The target is a TlpA family protein disulfide reductase from a Verrucomicrobiota bacterium.

Target sequence: MQLLFMKTTLRWLLPISAAALTGLVIASTTKNSERPDRGSPPTQAPPWEMRDVEGKLLKSPDLKGKVVILDFWATWCGPCRLEIPDLVKLHKQYRSQGLVVIGASLDDGSAVVKSFMKQFNIGYPVAMADEKIQRAFGGIEAIPTTYIIDREGGIVHKHVGYTDRAQFEREIRPLLKP

Starting antibody Fv, numbered sequentially along each chain: VH: EVQLQESGPSLVKPSQTLSLTCSVTGDLVSENLWSWIRKFPGNKLEYMGYIIPQGKTKYHPSLKSRISITRDTSKNQYYLQLNSVTTEDTATYYCASSTPDVWGAGTTVTVSS VL: DIVLTQSPATLSVTPGDSVSLSCRASQSVKQELHWYQQKSHESPRLLIKYAKHLESGIPSRFSGSGSGTDFTLSINSVETEDFGMYFCQQLSKFPYTFGGGTKLEIK

Structure prediction before any mutation:
């Protein structure tokens, strides 16, 4: 179930300082994300910072060289809850090969997220997604929204709605090869 | 265990406002997504809309001008208000949650003069 | 809105038969499809979520398959308590529409 709880301000109305040219880079993320574009370089994920549920700062530059699954979710989101056991397993199975799973929670407070992480045995980093990171990714209109990001920071896949383990695995395994 | 129970009138006159209450036990109304669904005569189901923990709502486009879903966290209840009803609004009304998937028993509302 | 077409409208079977119920979507819903059972005078009960995931407490004789536009609910060896209405629901695009239902009845 795609839960439409976000503001409908879908305008990628960007300050255009560097991005008169690259303001359309975010618009290239509106390309059909279900269709991999193997013939051109991937659109680069925007820089971001988030505080995890314990207040520790997570920064996107620190993830360079890793394959990243960035998952926008909430504790009350049914399809998010269905995906999470698979994300836990993927994180455990592939982290020695350079996979990092990061949960970006749209919940209002960290306490409910911490409780949920304990209940679901979530061992990967989970941080609180504010309006800034949501706008940086073009606005999060539905959850789950999951980005697959290669070692160079390129967005290779975007999923809106439930995605099963087999699909995630097919997408990350080629990216994990040295 | 999450349980939901609908209450309200069984008969409403055309042009009036239909008001239904869903009483929730086993979960906090403030912490989940809550919906209203109706089943017309002839077994057609319609997802009417929902309210999320942030208080935002989403409504079926055909109902958007006349529907309101609200809640009262102190009573652990949420509500359906449907304005300007017609006989086409005659249905069994269900309140429901999605996590877990739990439906109320349903309440049948007839719109008739 | 996404239209879900269920077929057949009515399926008459003997207990012990294995059956399949169809739900077809007017556009892709990926795997965002639920199956419900509704018996007389009861509220709907979720059987299968996201095309193939069996809900807790539902007997293993129920299974779901498909993705995109073509979905199937299968019941292996129908039991007497299985007779009733079956609905599919898509959760891909709001409004989250339902199919018209299949009545499973005793032959």
């Amino acid at each position: 179930m795609q839960l439409l709880f976000m503001k409908t301000t879908l305008r990628w109305l960007l300050p255009i300082s560097a991005a008169a040219l690259t303001g359309l880079v975010i618009a290239s993320t509106t390309k059909n994300s279900e269709r991999p574009d193997r013939g051109s370089p991937p659109t680069q994920a925007p820089p971001w910072e988030m505080r995890d549920v314990e207040g520790k700062l997570l920064k996107s530059p620190d993830l360079k060289g890793k394959v990243v699954i960035l998952d926008f979710w909430a504790t009350w989101c049914g399809p998010c809850r269905l995906e999470i056991p698979d994300l836990v397993k993927l994180h455990k199975q592939y982290r020695s090969q350079g996979l990092v799973v990061i949960g970006a929670s749209l919940d209002d407070g960290s306490a409910v997220v911490k409780s949920f992480m304990k209940q679901f045995n979530i061992g990967y980093p989970v941080a609180m997604a504010d309006e800034k990171i949501q706008r940086a990714f073009g606005g999060i209109e539905a959850i789950p929204t999951t980005y697959i990001i290669d070692r160079e920071g390129g967005i290779v896949h975007k999923h809106v709605g439930y995605t099963d383990r087999a699909q995630f695995e097919r997408e990350i395994r080629p990216l994990l090869k040295p | 265990e999450v349980q939901l129970q609908e209450s309200g009138p069984s008969l409403v006159k055309p042009s009036q406002t239909l008001s239904l209450t869903c009483s929730v036990t086993g979960d906090l109304v403030s912490e989940n997504l809550w919906s209203w669904i109706r089943k017309f005569p002839g077994n057609k189901l319609e997802y009417m809309g929902y309210i999320i923990p942030q208080g935002k709502t989403k409504y079926h486009p055909s109902l958007k001008s006349r529907i309101s879903i609200t809640r009262d966290t102190s009573k652990n209840q949420y509500y359906l208000q449907l304005n300007s009803v017609t006989t086409e609004d005659t249905a069994t009304y269900y309140c429901a949650s999605s996590t877990p998937d739990v439906w109320g028993a349903g309440t049948t509302v007839t719109v008739s003069s | 809105d996404i239209v879900l077409t269920q077929s057949p409208a009515t399926l008459s079977v003997t207990p012990g038969d294995s059956v399949s119920l169809s739900c077809r979507a007017s556009q892709s819903v990926k795997q965002e499809l639920h199956w419900y059972q509704q018996k007389s005078h009861e509220s709907p009960r979720l059987l299968i979520k996201y095309a193939k995931h069996l809900e807790s407490g539902i007997p293993s004789r129920f299974s779901g398959s498909g993705s995109g536009t073509d979905f199937t609910l299968s019941i292996n060896s129908v039991e007497t308590e299985d007779f009733g209405m079956y609905f599919c629901q898509q959760l891909s695009k709001f409004p989250y529409t339902f199919g018209g239902g299949t009545k499973l009845e005793i032959k």

All structures and binding outcomes here are computed predictions, not measurements.

## Step 1: heavy-chain N32L/L33Q

The heavy-chain N32L/L33Q variant shows sharply reduced predicted binding compared with the starting design. Both positions lie in CDR-H1, where L33 packs against target W76 and N32 only grazes it. The variant has no reliable pose, so its contacts cannot explain the drop or tie it to either substitution.

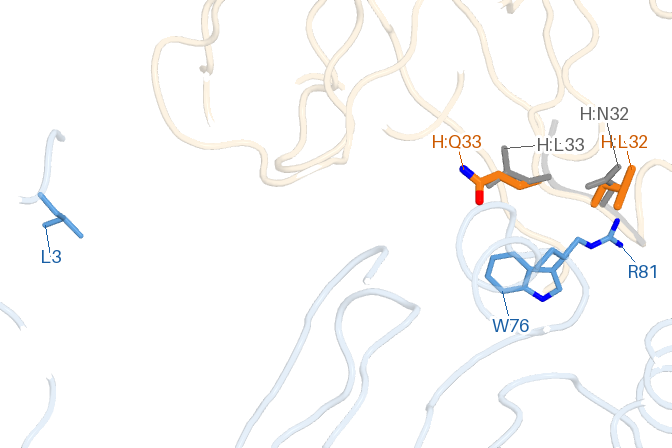
Heavy-chain N32L/L33Q with target W76 and R81, showing old side chains in gray, new ones in orange and target residues in blue. Throughout, dashed lines are the polar contacts of just the one model drawn; the text goes by what most predictions agree on, which may be fewer bonds.

## Step 2: heavy-chain L33Q/Q54N, light-chain Q31L

With heavy-chain L33Q/Q54N and light-chain Q31L, the predicted interaction is reinforced, and this becomes the best design so far. In CDR-L1, Q31 gives up a hydrogen bond to target D164, and L31 instead packs against Y162 and D164. Leucine suits an aromatic neighbor, which may account for the gain, though the pose also shifts.

The heavy-chain contacts become lighter. Q33 only brushes target W76, and the shorter N54 in CDR-H2 grazes just D108, where Q54 also skimmed W76, L106 and D107.

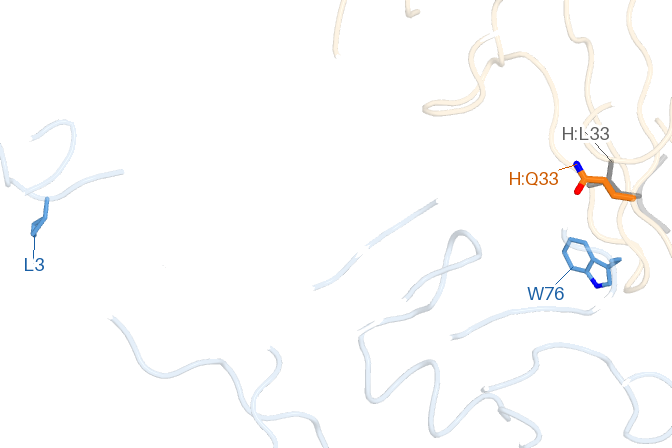
Heavy-chain L33Q with target L3 and W76.

## Step 3: heavy-chain N54L, light-chain L31R/Y50F

Heavy-chain N54L with light-chain L31R/Y50F seems highly unfavorable to predicted binding, and no dependable pose emerges. Light-chain Y50, in CDR-L2, rests against target P79, L82 and Y162; phenylalanine keeps its ring but lacks the hydroxyl. Arginine replaces the compact leucine on Y162 with a long, charged side chain, and heavy-chain L54 puts a nonpolar group near target D108. Any of these could contribute.

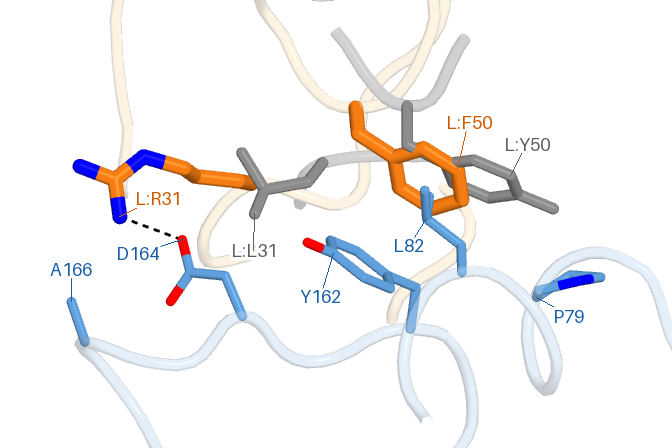
Light-chain L31R/Y50F with target P79, L82, Y162 and D164.

## Step 4: heavy-chain P53V, light-chain L31N/E32M

The variant with heavy-chain P53V and light-chain L31N/E32M loses much of its predicted affinity. Its placement is uncertain, but all three original residues have clear roles. Heavy-chain P53 packs on target W76 and probably stiffens CDR-H2. Light-chain L31 covers Y162, while E32 lies against G161 and Y162 and hydrogen-bonds to the Y162 backbone. Methionine is a poor substitute for that polar group.

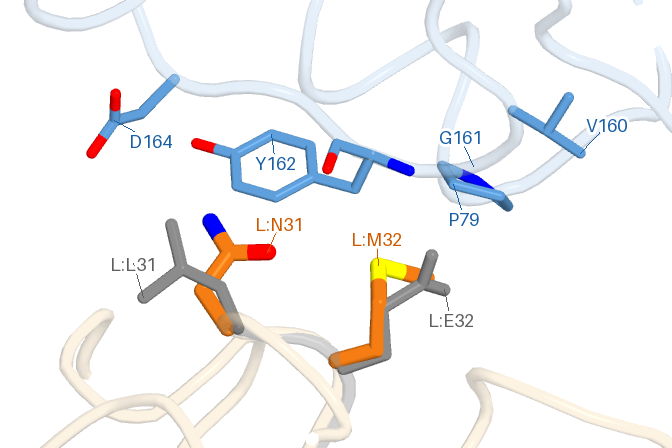
Light-chain L31N/E32M, laid onto the earlier design's pose, with target G161, Y162 and D164.

## Step 5: light-chain L31F/Y50W/H53F

In the calculations, light-chain L31F/Y50W/H53F appears to compromise binding severely. All three original residues contact target Y162, and H53 in CDR-L2 both hydrogen-bonds to it and packs on L82. Phenylalanine cannot make that bond, and three larger side chains may crowd the site. With no trustworthy pose, this remains an inference.

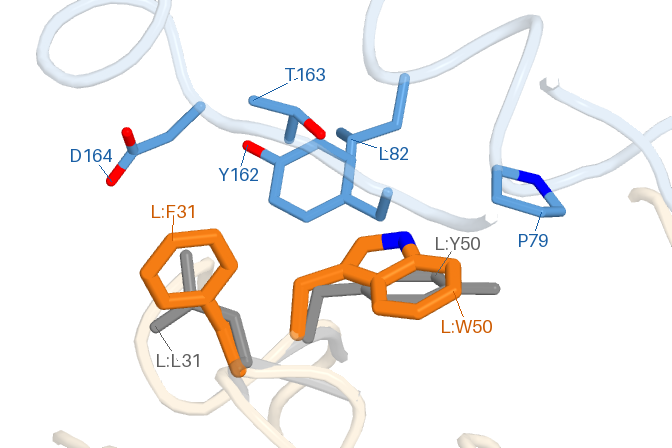
Light-chain L31F/Y50W/H53F's substitutions at positions 31 and 50, laid onto the earlier design's pose, with target P79, L82, Y162 and D164.

## Step 6: heavy-chain S98E/D101Y

For this binder, heavy-chain S98E/D101Y helps predicted binding, and the variant becomes the best design so far. Neither original CDR-H3 residue holds a steady contact with the target. In a shifted pose, E98 packs against target G78 and hydrogen-bonds to its backbone, while Y101 lightly touches G78 and P79. Glycine leaves its backbone accessible, and glutamate reaches farther than serine. That bond is a plausible source of the gain, although neither substitution is tested alone.

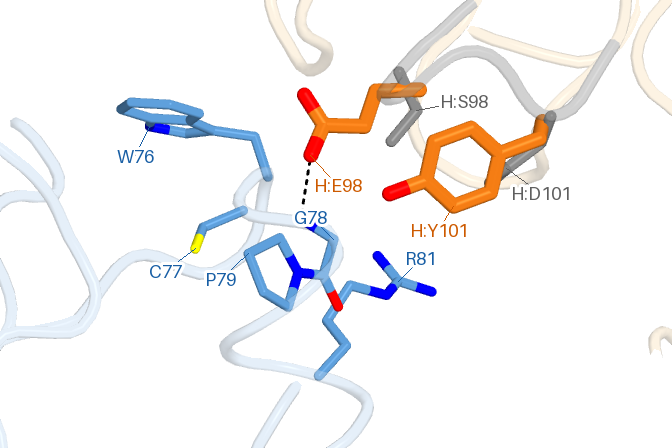
Heavy-chain S98E/D101Y with target W76, G78, P79 and R81.

## Step 7: heavy-chain I52M, light-chain Y50T/H53R

The variant carrying heavy-chain I52M and light-chain Y50T/H53R shows greatly reduced predicted binding and has no settled pose. Threonine is probably too small to span target P79, L82 and Y162 as Y50 does. Arginine can donate hydrogen bonds, but with a different reach from H53. In CDR-H2, flexible methionine replaces the branched isoleucine that packs on target W76.

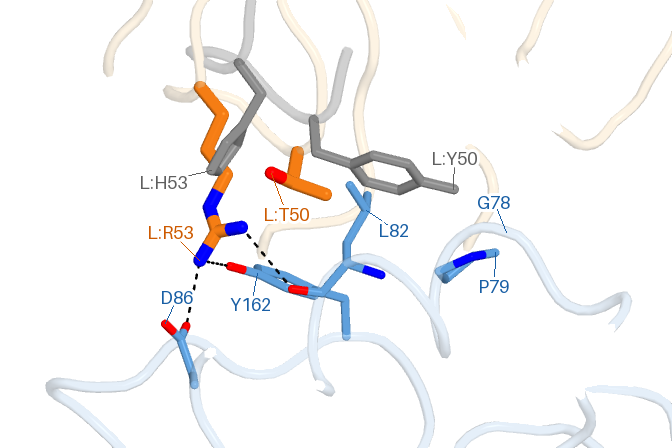
Light-chain Y50T/H53R with target P79, L82, D86 and Y162.

## Step 8: heavy-chain Y101R, light-chain E32F

With heavy-chain Y101R and light-chain E32F, the modelled interaction is badly undermined, leaving no credible pose. Light-chain E32 sits against target G161 and bonds to the backbone of Y162, a role that a nonpolar ring is ill suited to fill. Heavy-chain Y101 has only faint contacts with target G78 and P79, but arginine adds positive charge to a loop that faces R81.

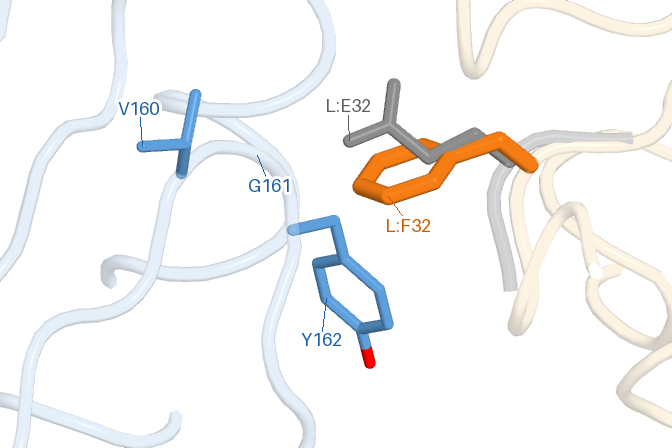
Light-chain E32F with target V160, G161 and Y162.

## Step 9: heavy-chain N54P/Y101W, light-chain Y50R

Placed in the best design so far, heavy-chain N54P/Y101W with light-chain Y50R seems strongly unfavorable to predicted binding. The model cannot place the variant with confidence. Arginine brings a charge to the largely nonpolar patch of target P79, L82 and Y162, which may be costly. The two heavy-chain positions make little contact, though a proline directly after P53 could reshape CDR-H2 and W101 needs more room.

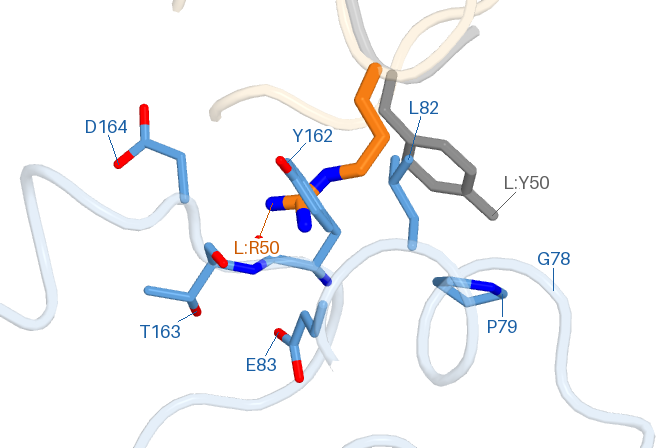
Light-chain Y50R, laid onto the earlier design's pose, with target P79, L82, E83 and Y162.

## Step 10: heavy-chain E98Q, light-chain E32Y

The variant with heavy-chain E98Q and light-chain E32Y loses substantial predicted affinity. Both glutamates hydrogen-bond to the target backbone, heavy-chain E98 at G78 and light-chain E32 at Y162. Glutamine keeps the length but drops the charge, whereas tyrosine changes both size and shape. No reliable pose shows whether either bond survives.

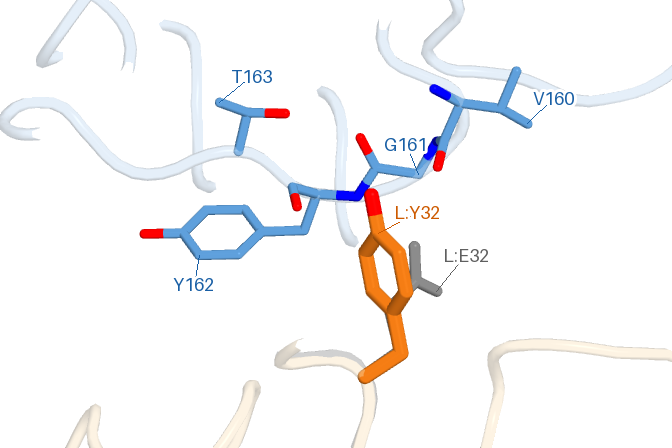
Light-chain E32Y, laid onto the earlier design's pose, with target V160, G161, Y162 and T163.

## Step 11: heavy-chain T99E, light-chain E32Y

Computationally, heavy-chain T99E with light-chain E32Y appears to compromise binding heavily, and the pose is again unresolved. T99 in CDR-H3 packs against target R81, so glutamate might offer a complementary charge. However, E32Y is shared with step 10 and may be the common problem, leaving the effect of T99E itself unknown.

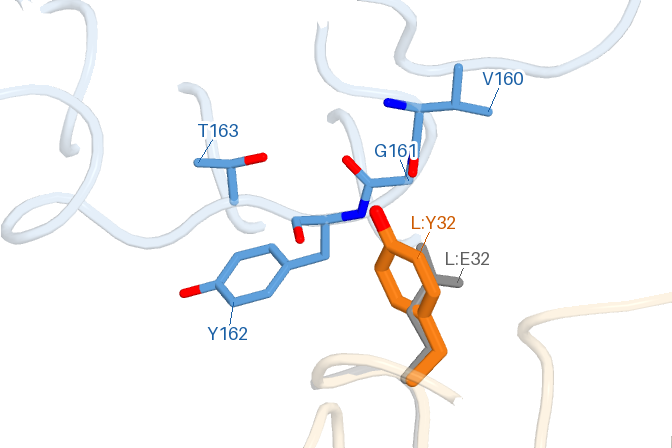
Light-chain E32Y, superposed on the earlier design's pose, beside target G161 and Y162.

## Step 12: heavy-chain Q33V/I52M, light-chain L31K

Here, heavy-chain Q33V/I52M with light-chain L31K greatly hinders predicted binding and yields no convincing pose. The heavy-chain substitutions alter two neighbors of target W76, with Q33 grazing it and I52 packing against it. Lysine could in principle pair with target D164, but it replaces the leucine lying on Y162. As with arginine in step 3, a positive charge here does not rescue the combination.

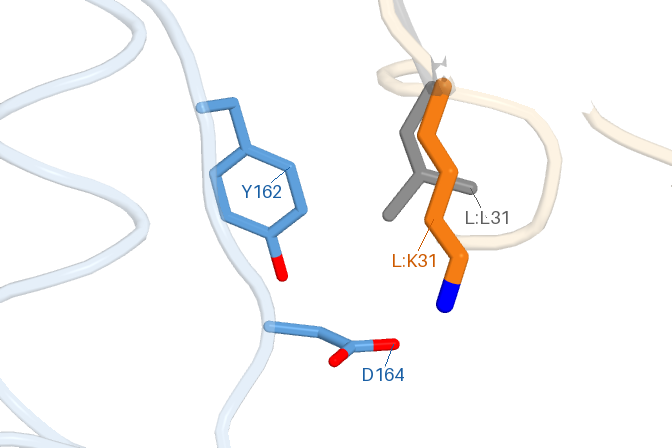
Light-chain L31K, laid onto the earlier design's pose, with target Y162 and D164.

## Step 13: heavy-chain N54E, light-chain K49L

The variant with heavy-chain N54E and light-chain K49L shows reduced predicted binding. In a shifted pose, heavy-chain E54 gains packing against target W76 but brings its negative charge close to D108, which neutral N54 only grazes. Repulsion plausibly outweighs the added contact. Light-chain position 49, in the framework, just brushes target L82 as either lysine or leucine.

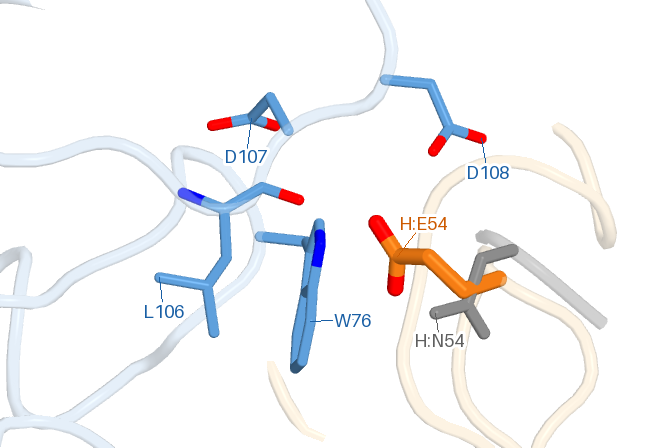
Heavy-chain N54E with target W76, L106, D107 and D108.

## Step 14: heavy-chain N32L/P100E, light-chain E32Q

With heavy-chain N32L/P100E and light-chain E32Q, the predicted interaction is reinforced, making this the best design so far. Heavy-chain E100 forms a salt bridge with target R81, where proline had no steady contact, and L32 packs on the W76 ring that asparagine only grazed. Light-chain Q32 keeps the hydrogen bond to the Y162 backbone and packs against Y162 as well as G161. Its glutamate-like length and polar tip may explain why it is accommodated, unlike methionine or the aromatics in their combinations.

The pose shifts too. Heavy-chain Q33 and T99 now pack on target W76, and T99 hydrogen-bonds to its backbone. Heavy-chain E98 loses its hold on G78, and light-chain K30 loses a hydrogen bond to the V160 backbone. No single substitution can take the credit. Both substitutions from step 1 are now present, so their effect evidently depends on the surrounding residues.

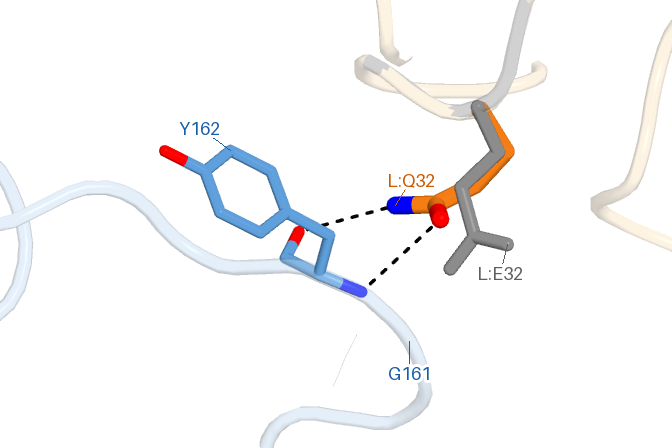
Light-chain E32Q with target G161 and Y162, the old binder laid onto the new pose.

## Step 15: light-chain L33F/K93S

Light-chain L33F/K93S seems inconsequential for predicted binding and is not carried forward. Neither position 33 in CDR-L1 nor position 93 in CDR-L3 contacts the target steadily, before or after. The modelled pose is different, a change these contacts do not explain.

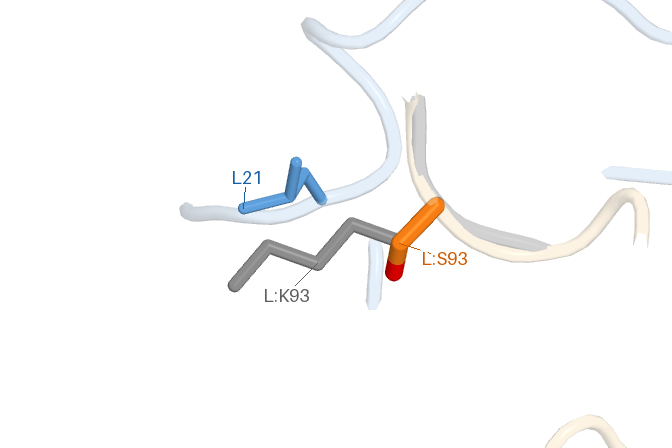
Light-chain K93S with target L21, the old binder laid onto the new pose.

## Step 16: light-chain L33F/L54R/K93S

The light-chain L33F/L54R/K93S variant keeps about the same predicted affinity, so the best design so far stands. The pose shifts, but none of the three positions makes a lasting target contact with either side chain. Relative to step 15, adding L54R in CDR-L2 brings no evident benefit.

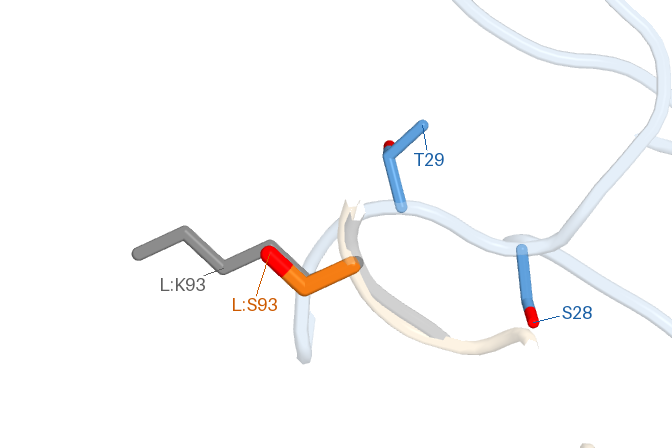
Light-chain K93S with target S28 and T29, the old binder laid onto the new pose.

## What the predictions favor

The best design overall comes from step 14 and carries heavy-chain N32L/L33Q/Q54N/S98E/P100E/D101Y and light-chain Q31L/E32Q. It is predicted to bind far better than the start, with a confidently modelled interface.

Final design: VH: EVQLQESGPSLVKPSQTLSLTCSVTGDLVSELQWSWIRKFPGNKLEYMGYIIPNGKTKYHPSLKSRISITRDTSKNQYYLQLNSVTTEDTATYYCASETEYVWGAGTTVTVSS VL: DIVLTQSPATLSVTPGDSVSLSCRASQSVKLQLHWYQQKSHESPRLLIKYAKHLESGIPSRFSGSGSGTDFTLSINSVETEDFGMYFCQQLSKFPYTFGGGTKLEIK

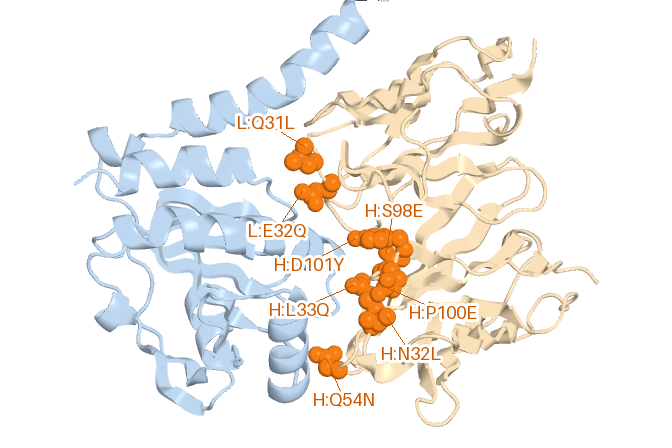
The whole final complex, with the target pale blue, the binder pale orange and side chains that differ from the start as orange spheres.

The predictions favor a binder that grips two aromatic residues of the target. The heavy chain surrounds W76 with nonpolar L32, I52 and P53, joined by Q33 and by T99, whose small polar side chain accompanies a hydrogen bond to the W76 backbone. Nearby, target R81 suits an acidic partner at heavy-chain position 100.

The light chain holds target Y162 with a compact hydrophobic residue at 31, a glutamine-sized polar residue at 32 for the backbone bond, and histidine at 53 for another hydrogen bond. Tyrosine at 50 bridges Y162 to P79 and L82.

The predictions argue against negative charge at heavy-chain 54, beside target D108, and against aromatics at light-chain 32. Every variant that replaces light-chain L31, Y50 or H53, or heavy-chain I52 or P53, also fares far worse. These warnings all come from combined substitutions, so they call for caution without establishing what any one does alone.